# Designing a minibinder against a bacterial PPC domain-containing protein

The target was a bacterial PPC domain-containing protein: MIVLDTGDEVVESLTSFARERRILGASIRAIGAFSSVRLAYFEWDSKQYRTSVDLSEQLELVSLIGDIAEKDGEPQLHAHAAVALADGRVLGGHVQTAIVRPTCEVILTATPEPLRKKVDPETGLALIRP

The starting design was a 90-residue minibinder: GLKVKVDVEVEGEKIEDVKVSPSGNWKPDLSDPSVLYRSYAVAFEYEGQEKIKFVFVYEKDGKYTVSLKRPNSGIPSQGNNIKLTVKLSQ

A model of the two together, with the target as the first chain:
């Protein structure tokens, strides 16, 4: 279990952990809380991500689900999150950044084989290709 | 080249097996493009939990300085109970 603390950034931390441990394939799940979050969604018409949630306030991490896969020899995190506001509204999307406060508890389960990404010509996205 | 050593203490306990590695390339600082910085990942285990923290090395005119605060946000990369001591050498 990886436990992130206040001020840790989720994407940078998990990517660096995977690089240090030479993990090129994994399932990721987490719960916790954030002091800020930036979430995006993929616009189909433009084939671009757009930031749809950009909050700097205390948030509950209801769920984070993702994977680590290899692109060009490096591990890459792909994660989606549902975050809850103080009034209980839930917003979700593709995680761009998330700052932990006070904790984020991460379970990483390595796959038996690496997961490989390849750029998809239709979207320009690096997608897992078996 | 530049060597970055980081000693880690958690609640006064010295951590023996600390891994330090670059987590990216040198980049211009957003507030002063004549300053370059690089992040270094500091990985260790404490009480059966995997921990990862960051230290930031700044370079200007051949001189190096260290910060424990993230370049863009100023948010420290470690908690109150974790002490990082950074030593630079060439």
């Amino acid at each position: 279990m990886i436990v992130l603390d206040t001020g840790d950034e989720v994407v940078e931390s998990l990517t660096s952990f995977a690089r240090e441990r030479r993990i090129l394939g994994a399932s990721i799940r987490a719960i916790g809380a954030f002091s800020s979050v930036r979430l995006a969604y993929f616009e189909w018409d433009s084939k671009q991500y757009r930031t749809s949630v950009d909050l700097s306030e205390q948030l509950e991490l209801v769920s984070l689900i993702g994977d680590i896969a290899e692109k060009d020899g490096e591990p890459q995190l792909h994660a989606h999150a549902a975050v809850a506001l103080a009034d209980g509204r839930v917003l979700g999307g593709h995680v761009q950044t998330a700052i932990v406060r006070p904790t984020c508890e991460v379970i990483l389960t390595a796959t038996p084989e690496p997961l490989r990404k390849k750029v998809d010509p239709e979207t320009g996205l690096a997608l897992i290709r078996p | 080249g530049l060597k970055v050593k980081v000693d880690v203490e958690v609640e006064g306990e010295k951590i023996e097996d600390v891994k330090v590695s670059p987590s990216g390339n040198w980049k211009p600082d957003l507030s002063d493009p004549s300053v370059l910085y690089r992040s270094y990942a500091v990985a260790f285990e404490y009480e059966g939990q995997e921990k990862i923290k960051f230290v930031f090395v700044y370079e200007k005119d051949g001189k190096y300085t260290v910060s424990l605060k993230r370049p863009n946000s100023g948010i420290p990369s470690q908690g109150n109970n974790i002490k990082l001591t950074v030593k630079l050498s060439q």

The site lay near the target's N-terminus. It ran from M1 through a strand (I2 to D5) and a loop (T6 to E9) into a helical stretch bearing E12, S13, S16, F17, R19, E20 and R21, with I99 on a strand nearby. All structures and binding effects here were model predictions, and experiments might show otherwise. Each variant was built on the best design so far, the incumbent, and compared with it. Substitutions always refer to the binder.

1. For Q49V, the model predicted improved binding. The starting design could not be placed reliably on the target, whereas this variant could, with V49 on binder strand 4 resting against target V3. Valine suits a strand and offers a small nonpolar surface, a plausible match for another valine. Q49V was carried forward.

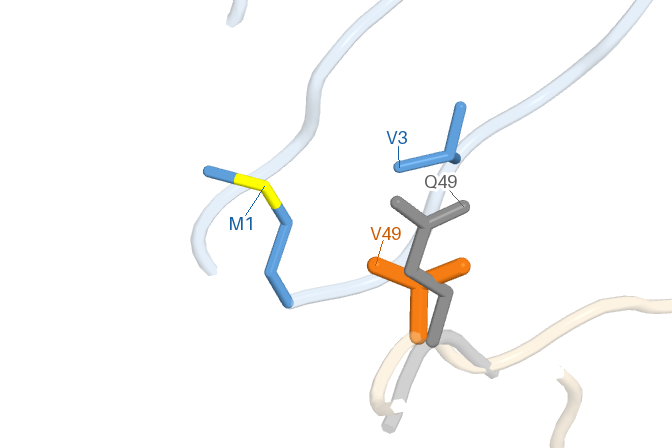
Q49V beside target M1 and V3, with the old side chain in gray, the new one in orange and target residues in blue. Dashes in these pictures mark polar contacts in a single prediction; the discussion ignores those that don't recur across predictions.

2. Computed against the incumbent, S23V+K51F was strongly negative for binding. Binder S23, in a loop, had made a backbone hydrogen bond to target R19. On strand 4, K51 had formed a hydrogen bond to the backbone of target V3 and a salt bridge with target D5. The variant had no dependable bound arrangement. Phenylalanine cannot replace lysine's polar bonds, but this pair could not separate the two effects.

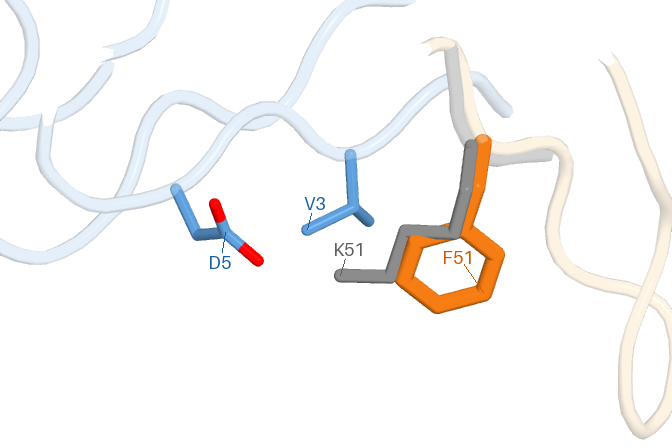
K51F with target V3 and D5.

3. Next came A43F+G79L, which greatly enhanced predicted binding. On strand 3, A43 had reached only target E20, while F43 lay against target S16, F17 and E20. Loop residue L79 grazed target T6, where glycine had made no lasting contact. Binder V49 also gained target M1, while binder K19 and I52 lost target E20 and S16, respectively. The ring's broader coverage of the helix was an appealing explanation, though neither substitution was isolated. Both were kept.

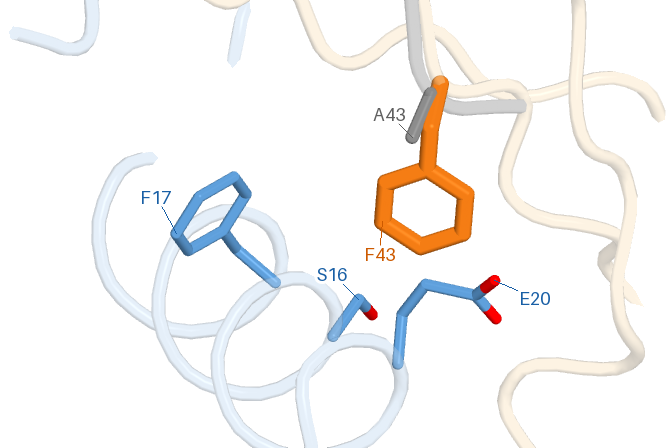
A43F with target S16, F17 and E20.

4. The S23A+E50I variant was predicted to associate more readily than the incumbent. On strand 4, I50 retained the backbone hydrogen bonds to target M1 and V3 and the packing against target I2 and F17, but gave up glutamate's packing on target M1 and salt bridge with target R21. Binder position 23 stayed at the fringe, and K51 gained packing against target D5. Isoleucine may have suited its nonpolar neighbours better, although S23A could have contributed. This became the incumbent.

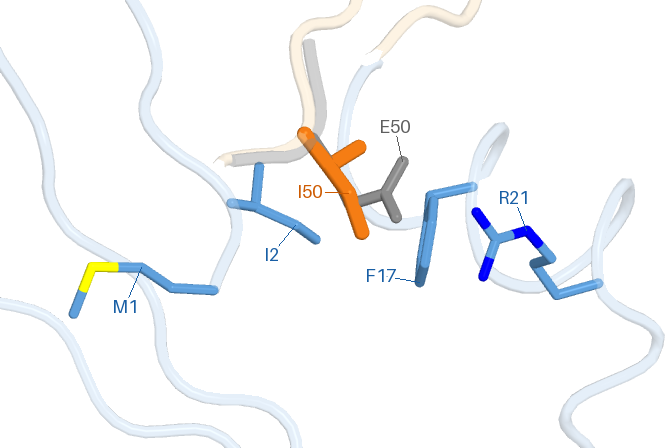
E50I with target M1, I2, F17 and R21.

5. For K51F alone, the model returned severely impaired binding. Phenylalanine leaned on target V3, but the hydrogen bond to that residue's backbone and the salt bridge with target D5 were gone. Binder I75 also lost target I99. Nonpolar contact was apparently a poor exchange for lysine's charged, hydrogen-bonding tip, and K51 stayed.

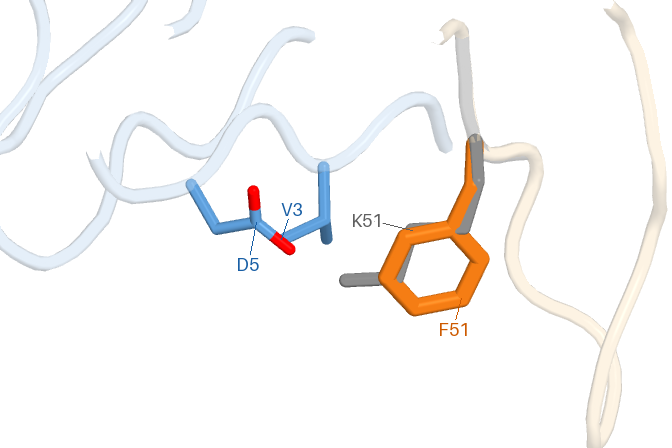
K51F beside target V3 and D5.

6. The computed outcome of I52F was strongly negative for binding. On strand 4, isoleucine had sat against target S13 and F17, and phenylalanine added target I2, L4 and S16. Binder Q78 also engaged target T6. However, binder F43 lost target S16 and F17, and K51 lost its hydrogen bond to target V3. The larger ring seemed to win its contacts by displacing useful neighbours, and it was not kept.

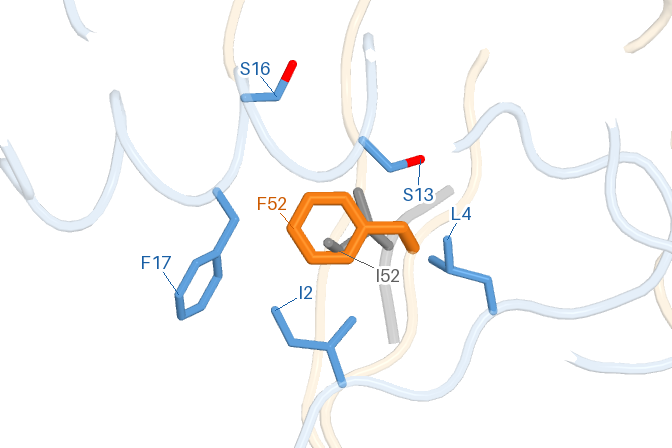
I52F with target I2, L4, S13, S16 and F17.

7. With E45D, predicted binding was essentially unaffected. The strand 3 glutamate had only brushed target R21, and the shorter aspartate made no persistent contact, while binder I52 picked up target I2. So marginal an interaction probably contributed little. The incumbent stood.

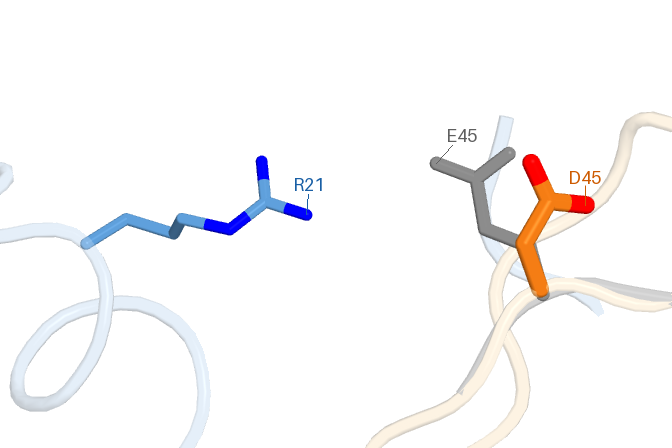
E45D with target R21.

8. The V49Y+I75W variant was expected to associate less readily than the incumbent. Tyrosine kept valine's contact with target V3 but lost target M1. In a binder loop, tryptophan stayed on target I99 while exchanging target G7 for S35. Neither aromatic side chain broadened the interface, though their individual effects were unresolved. Both were dropped.

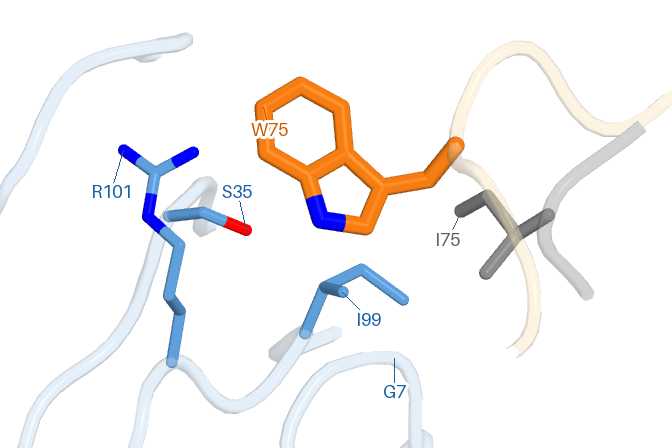
I75W with target G7, S35, I99 and R101.

9. For A41Q, the model predicted greatly impaired binding. Alanine on strand 3 had scarcely reached target S16, whereas glutamine packed against it and formed a hydrogen bond. Elsewhere, the binder gained contacts with target I2 and T6, but its I75 lost target G7 and its L79 lost target D5. Accommodating the longer side chain may have shifted the binder at a cost the new bond could not repay. Alanine remained.

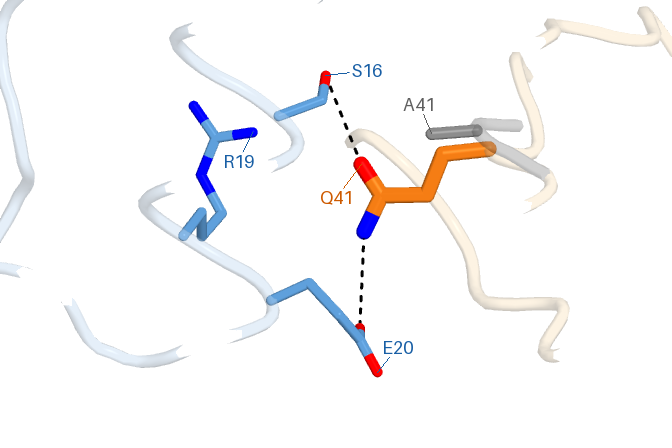
A41Q with target S16, R19 and E20.

10. Computed against the incumbent, A23L+I52R was highly unfavorable for binding. Binder A23 had lightly touched target S16 and R19, and I52 had nestled against target S13 and F17. Afterwards, no reliable complex emerged. Forcing a long, charged arginine into the isoleucine's place was a plausible cause, but A23L could not be cleared. Neither was retained.

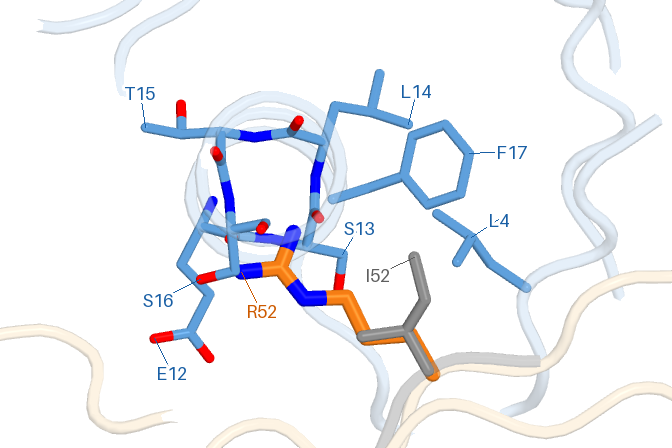
I52R, with the variant laid onto the earlier design's pose, beside target L4 and E12 through F17.

11. F43N diminished predicted binding. Phenylalanine had covered target S16, F17 and E20, while asparagine only skimmed the last two. This single substitution supported the idea that a broad nonpolar face was useful against the helix, and that a short amide could not supply it. F43 stayed.

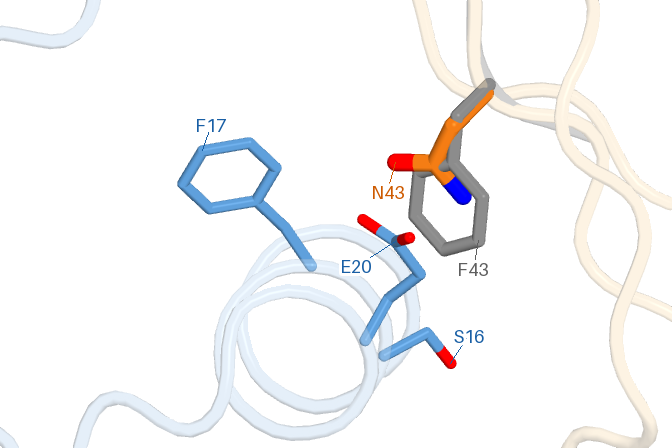
F43N with target S16, F17 and E20.

12. The I50T+I52R variant was predicted to associate far less readily than the incumbent. Both isoleucines had contacted target F17, with I50 also against target I2 and I52 against target S13. With both replaced, the model found no convincing placement. Adding polarity and charge around the target's aromatic ring probably disrupted this patch, although the blame could not be divided. The incumbent was unchanged.

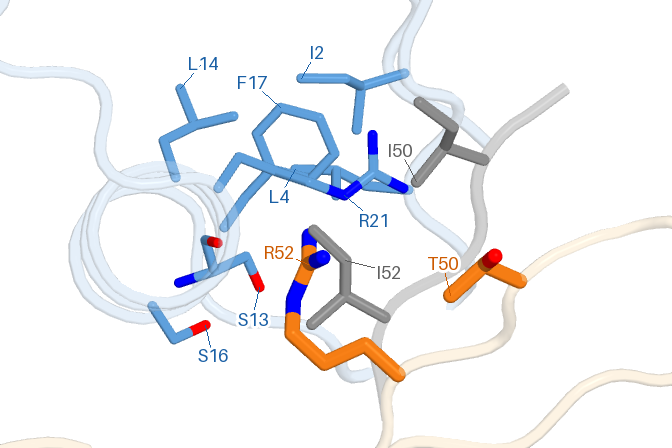
I50T+I52R with target I2, L4, S13, L14, S16, F17 and R21.

13. For K51W+I75M, the modelled result was sharply impaired binding. Tryptophan lay against target V3 and D5 without lysine's hydrogen bond or salt bridge. Methionine held no stable contact where isoleucine had met target G7 and I99. The binder gained contacts with target I2 and T6, but its F54 lost target S16 and its L79 lost target D5. The missing polar bonds echoed K51F, though the loop change may have added to the damage. Both were discarded.

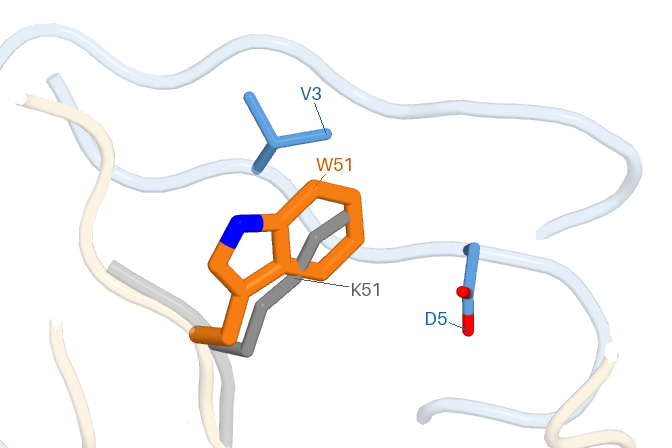
K51W with target V3 and D5.

14. The computed effect of I52R+I75F was strongly negative for binding. Binder I52 had rested on target S13 and F17, and I75 on target G7 and I99, but the variant could not be positioned with confidence and was dropped. I52R had now given this result with three different partners, which made it the likely cause, although none of these variants isolated it.

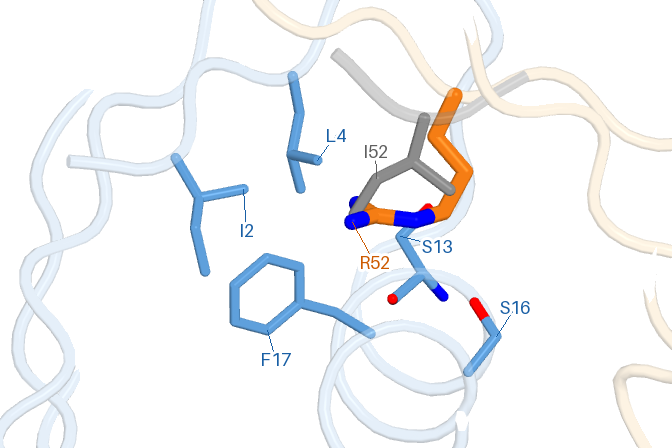
I52R with target I2, L4, S13, S16 and F17.

15. With I50S, predicted binding was diminished. Serine preserved the backbone hydrogen bonds to target M1 and V3 and still touched target I2 and F17, while binder E45 gained a salt bridge with target R21. The contacts alone therefore did not explain the loss. A small hydroxyl side chain presumably buried those nonpolar neighbours less well than isoleucine, which was retained.

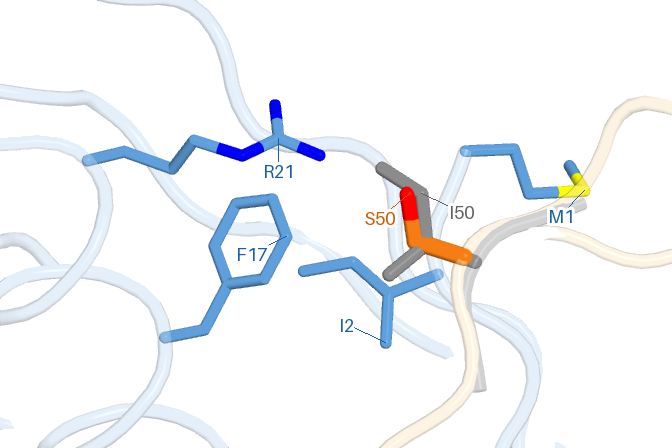
I50S with target M1, I2, F17 and R21.

16. The F43K+R70Y variant was expected to associate much less readily than the incumbent. Lysine still reached target S16, F17 and E20, though without an aromatic face. In a binder loop, R70 had formed a salt bridge with target E12, whereas tyrosine made only glancing contact with target G7, D8, E9 and E12. Binder I75 also lost target I99. Losing either the ring or the charge pair could have mattered, and neither substitution was kept.

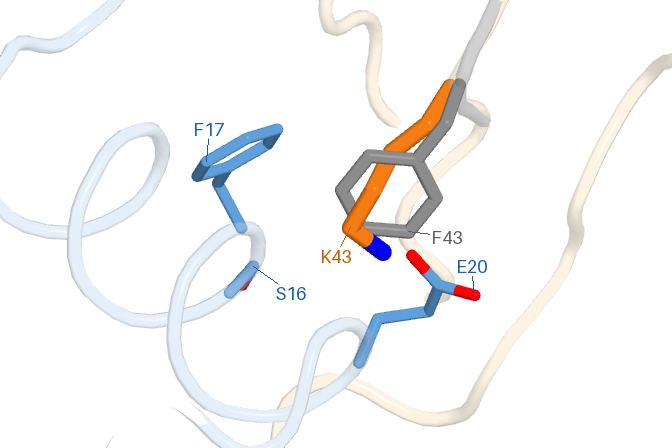
F43K with target S16, F17 and E20.

17. For R70A, the model predicted impaired binding. Alanine lost the salt bridge with target E12 and found no steady replacement, although binder I52 gained target I2. With position 70 now isolated, the result suggested that a long, positive side chain was useful beside this acidic part of the target. R70 stayed.

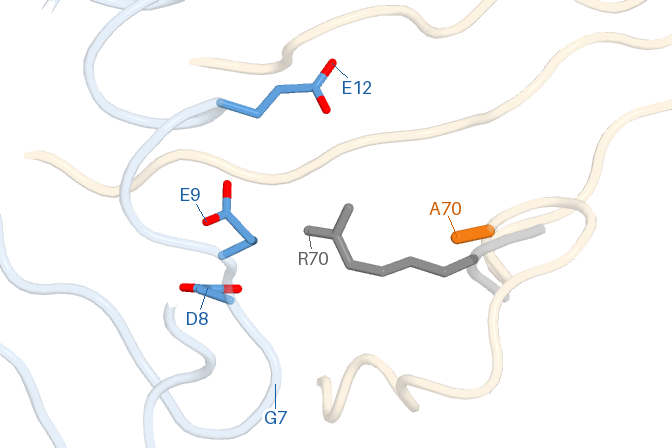
R70A with target G7, D8, E9 and E12.

18. Computed against the incumbent, A41L was negative for binding. Leucine pressed on target S16 and E20, where alanine had only grazed the serine. Binder F43 traded target S16 for R21, and binder I52 gained target I2 and L4, but packing was lost between K51 and target D5 and between I75 and target I99. As with glutamine, extra bulk here appeared to unsettle the wider interface. Alanine was kept.

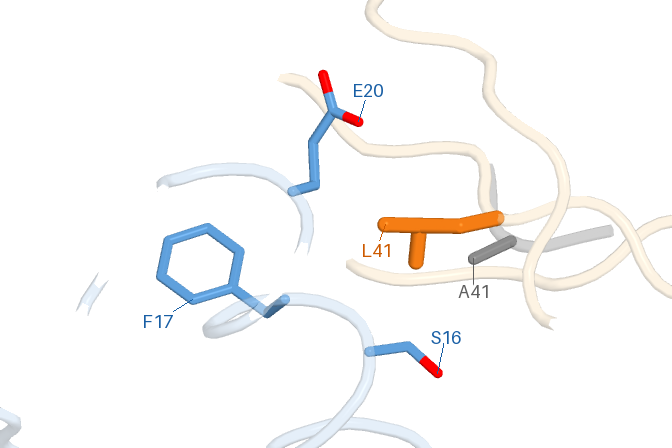
A41L with target S16, F17 and E20.

19. The F54W+R70D variant was predicted to associate far less readily than the incumbent. On strand 4, F54 had lain across target E12, S13 and S16; tryptophan kept the packing on E12 and S16 and hydrogen-bonded to S13. Aspartate lost arginine's salt bridge with target E12. Elsewhere, the binder gained packing on target I2, L4 and E20 and lost some on target D5 and I99. Repulsion from the acidic patch was plausible, but the larger ring may also have hurt. The incumbent stood.

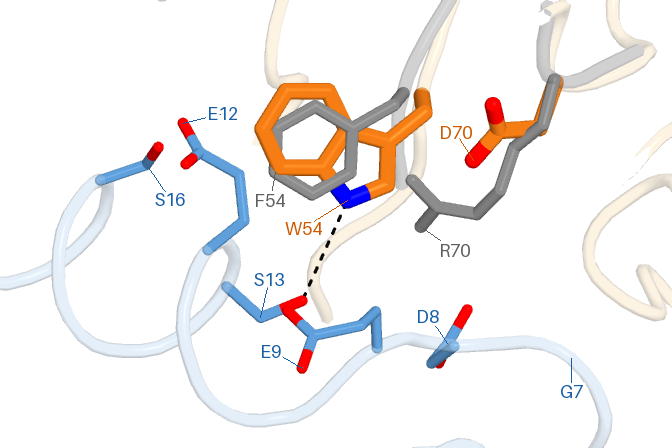
F54W+R70D with target G7, D8, E9, E12, S13 and S16.

The best design overall was variant 4, carrying S23A+A43F+Q49V+E50I+G79L: GLKVKVDVEVEGEKIEDVKVSPAGNWKPDLSDPSVLYRSYAVFFEYEGVIKIKFVFVYEKDGKYTVSLKRPNSGIPSQLNNIKLTVKLSQ

Its predicted binding was far better than that of the starting design, and its interface was modelled with confidence.

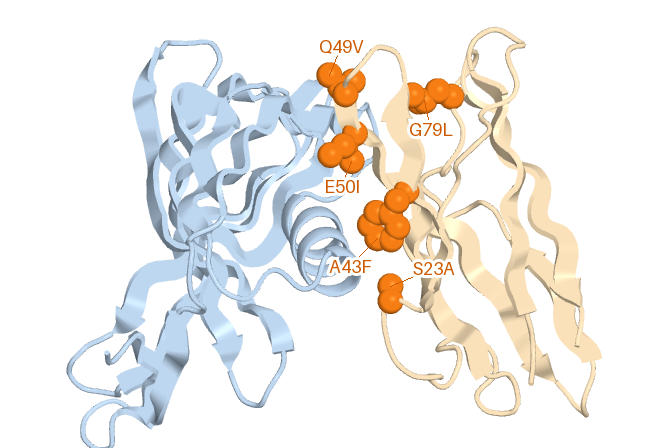
The whole final complex, with the target in pale blue, the binder in pale orange and side chains that differ from the start as orange spheres.

The predictions favored a binder whose strand 4 paired with the target's N-terminal strand, through backbone hydrogen bonds from position 50 to target M1 and V3. Around that pairing they favored branched nonpolar side chains: V49 against target M1 and V3, I50 against target I2 and F17, and I52 against target S13 and F17. Binder F43 and F54 covered the helix with aromatic rings, and a small residue at 41 seemed to leave room for that fit.

Positive charges met the target's acidic residues: binder K51 paired with target D5, K53 with target D5 and D8, and R70 with target E12, although K53 was never varied. From the binder's loops, I75 rested on target G7 and I99 and L79 on target D5, but their separate contributions remained uncertain.

The predictions argued against aromatic replacements for K51, phenylalanine or arginine at 52, larger side chains at 41, small polar ones at 43 or 50, and loss of the positive charge at 70. They favored preserving this combination of close packing and charge pairing over adding contacts that disturbed it.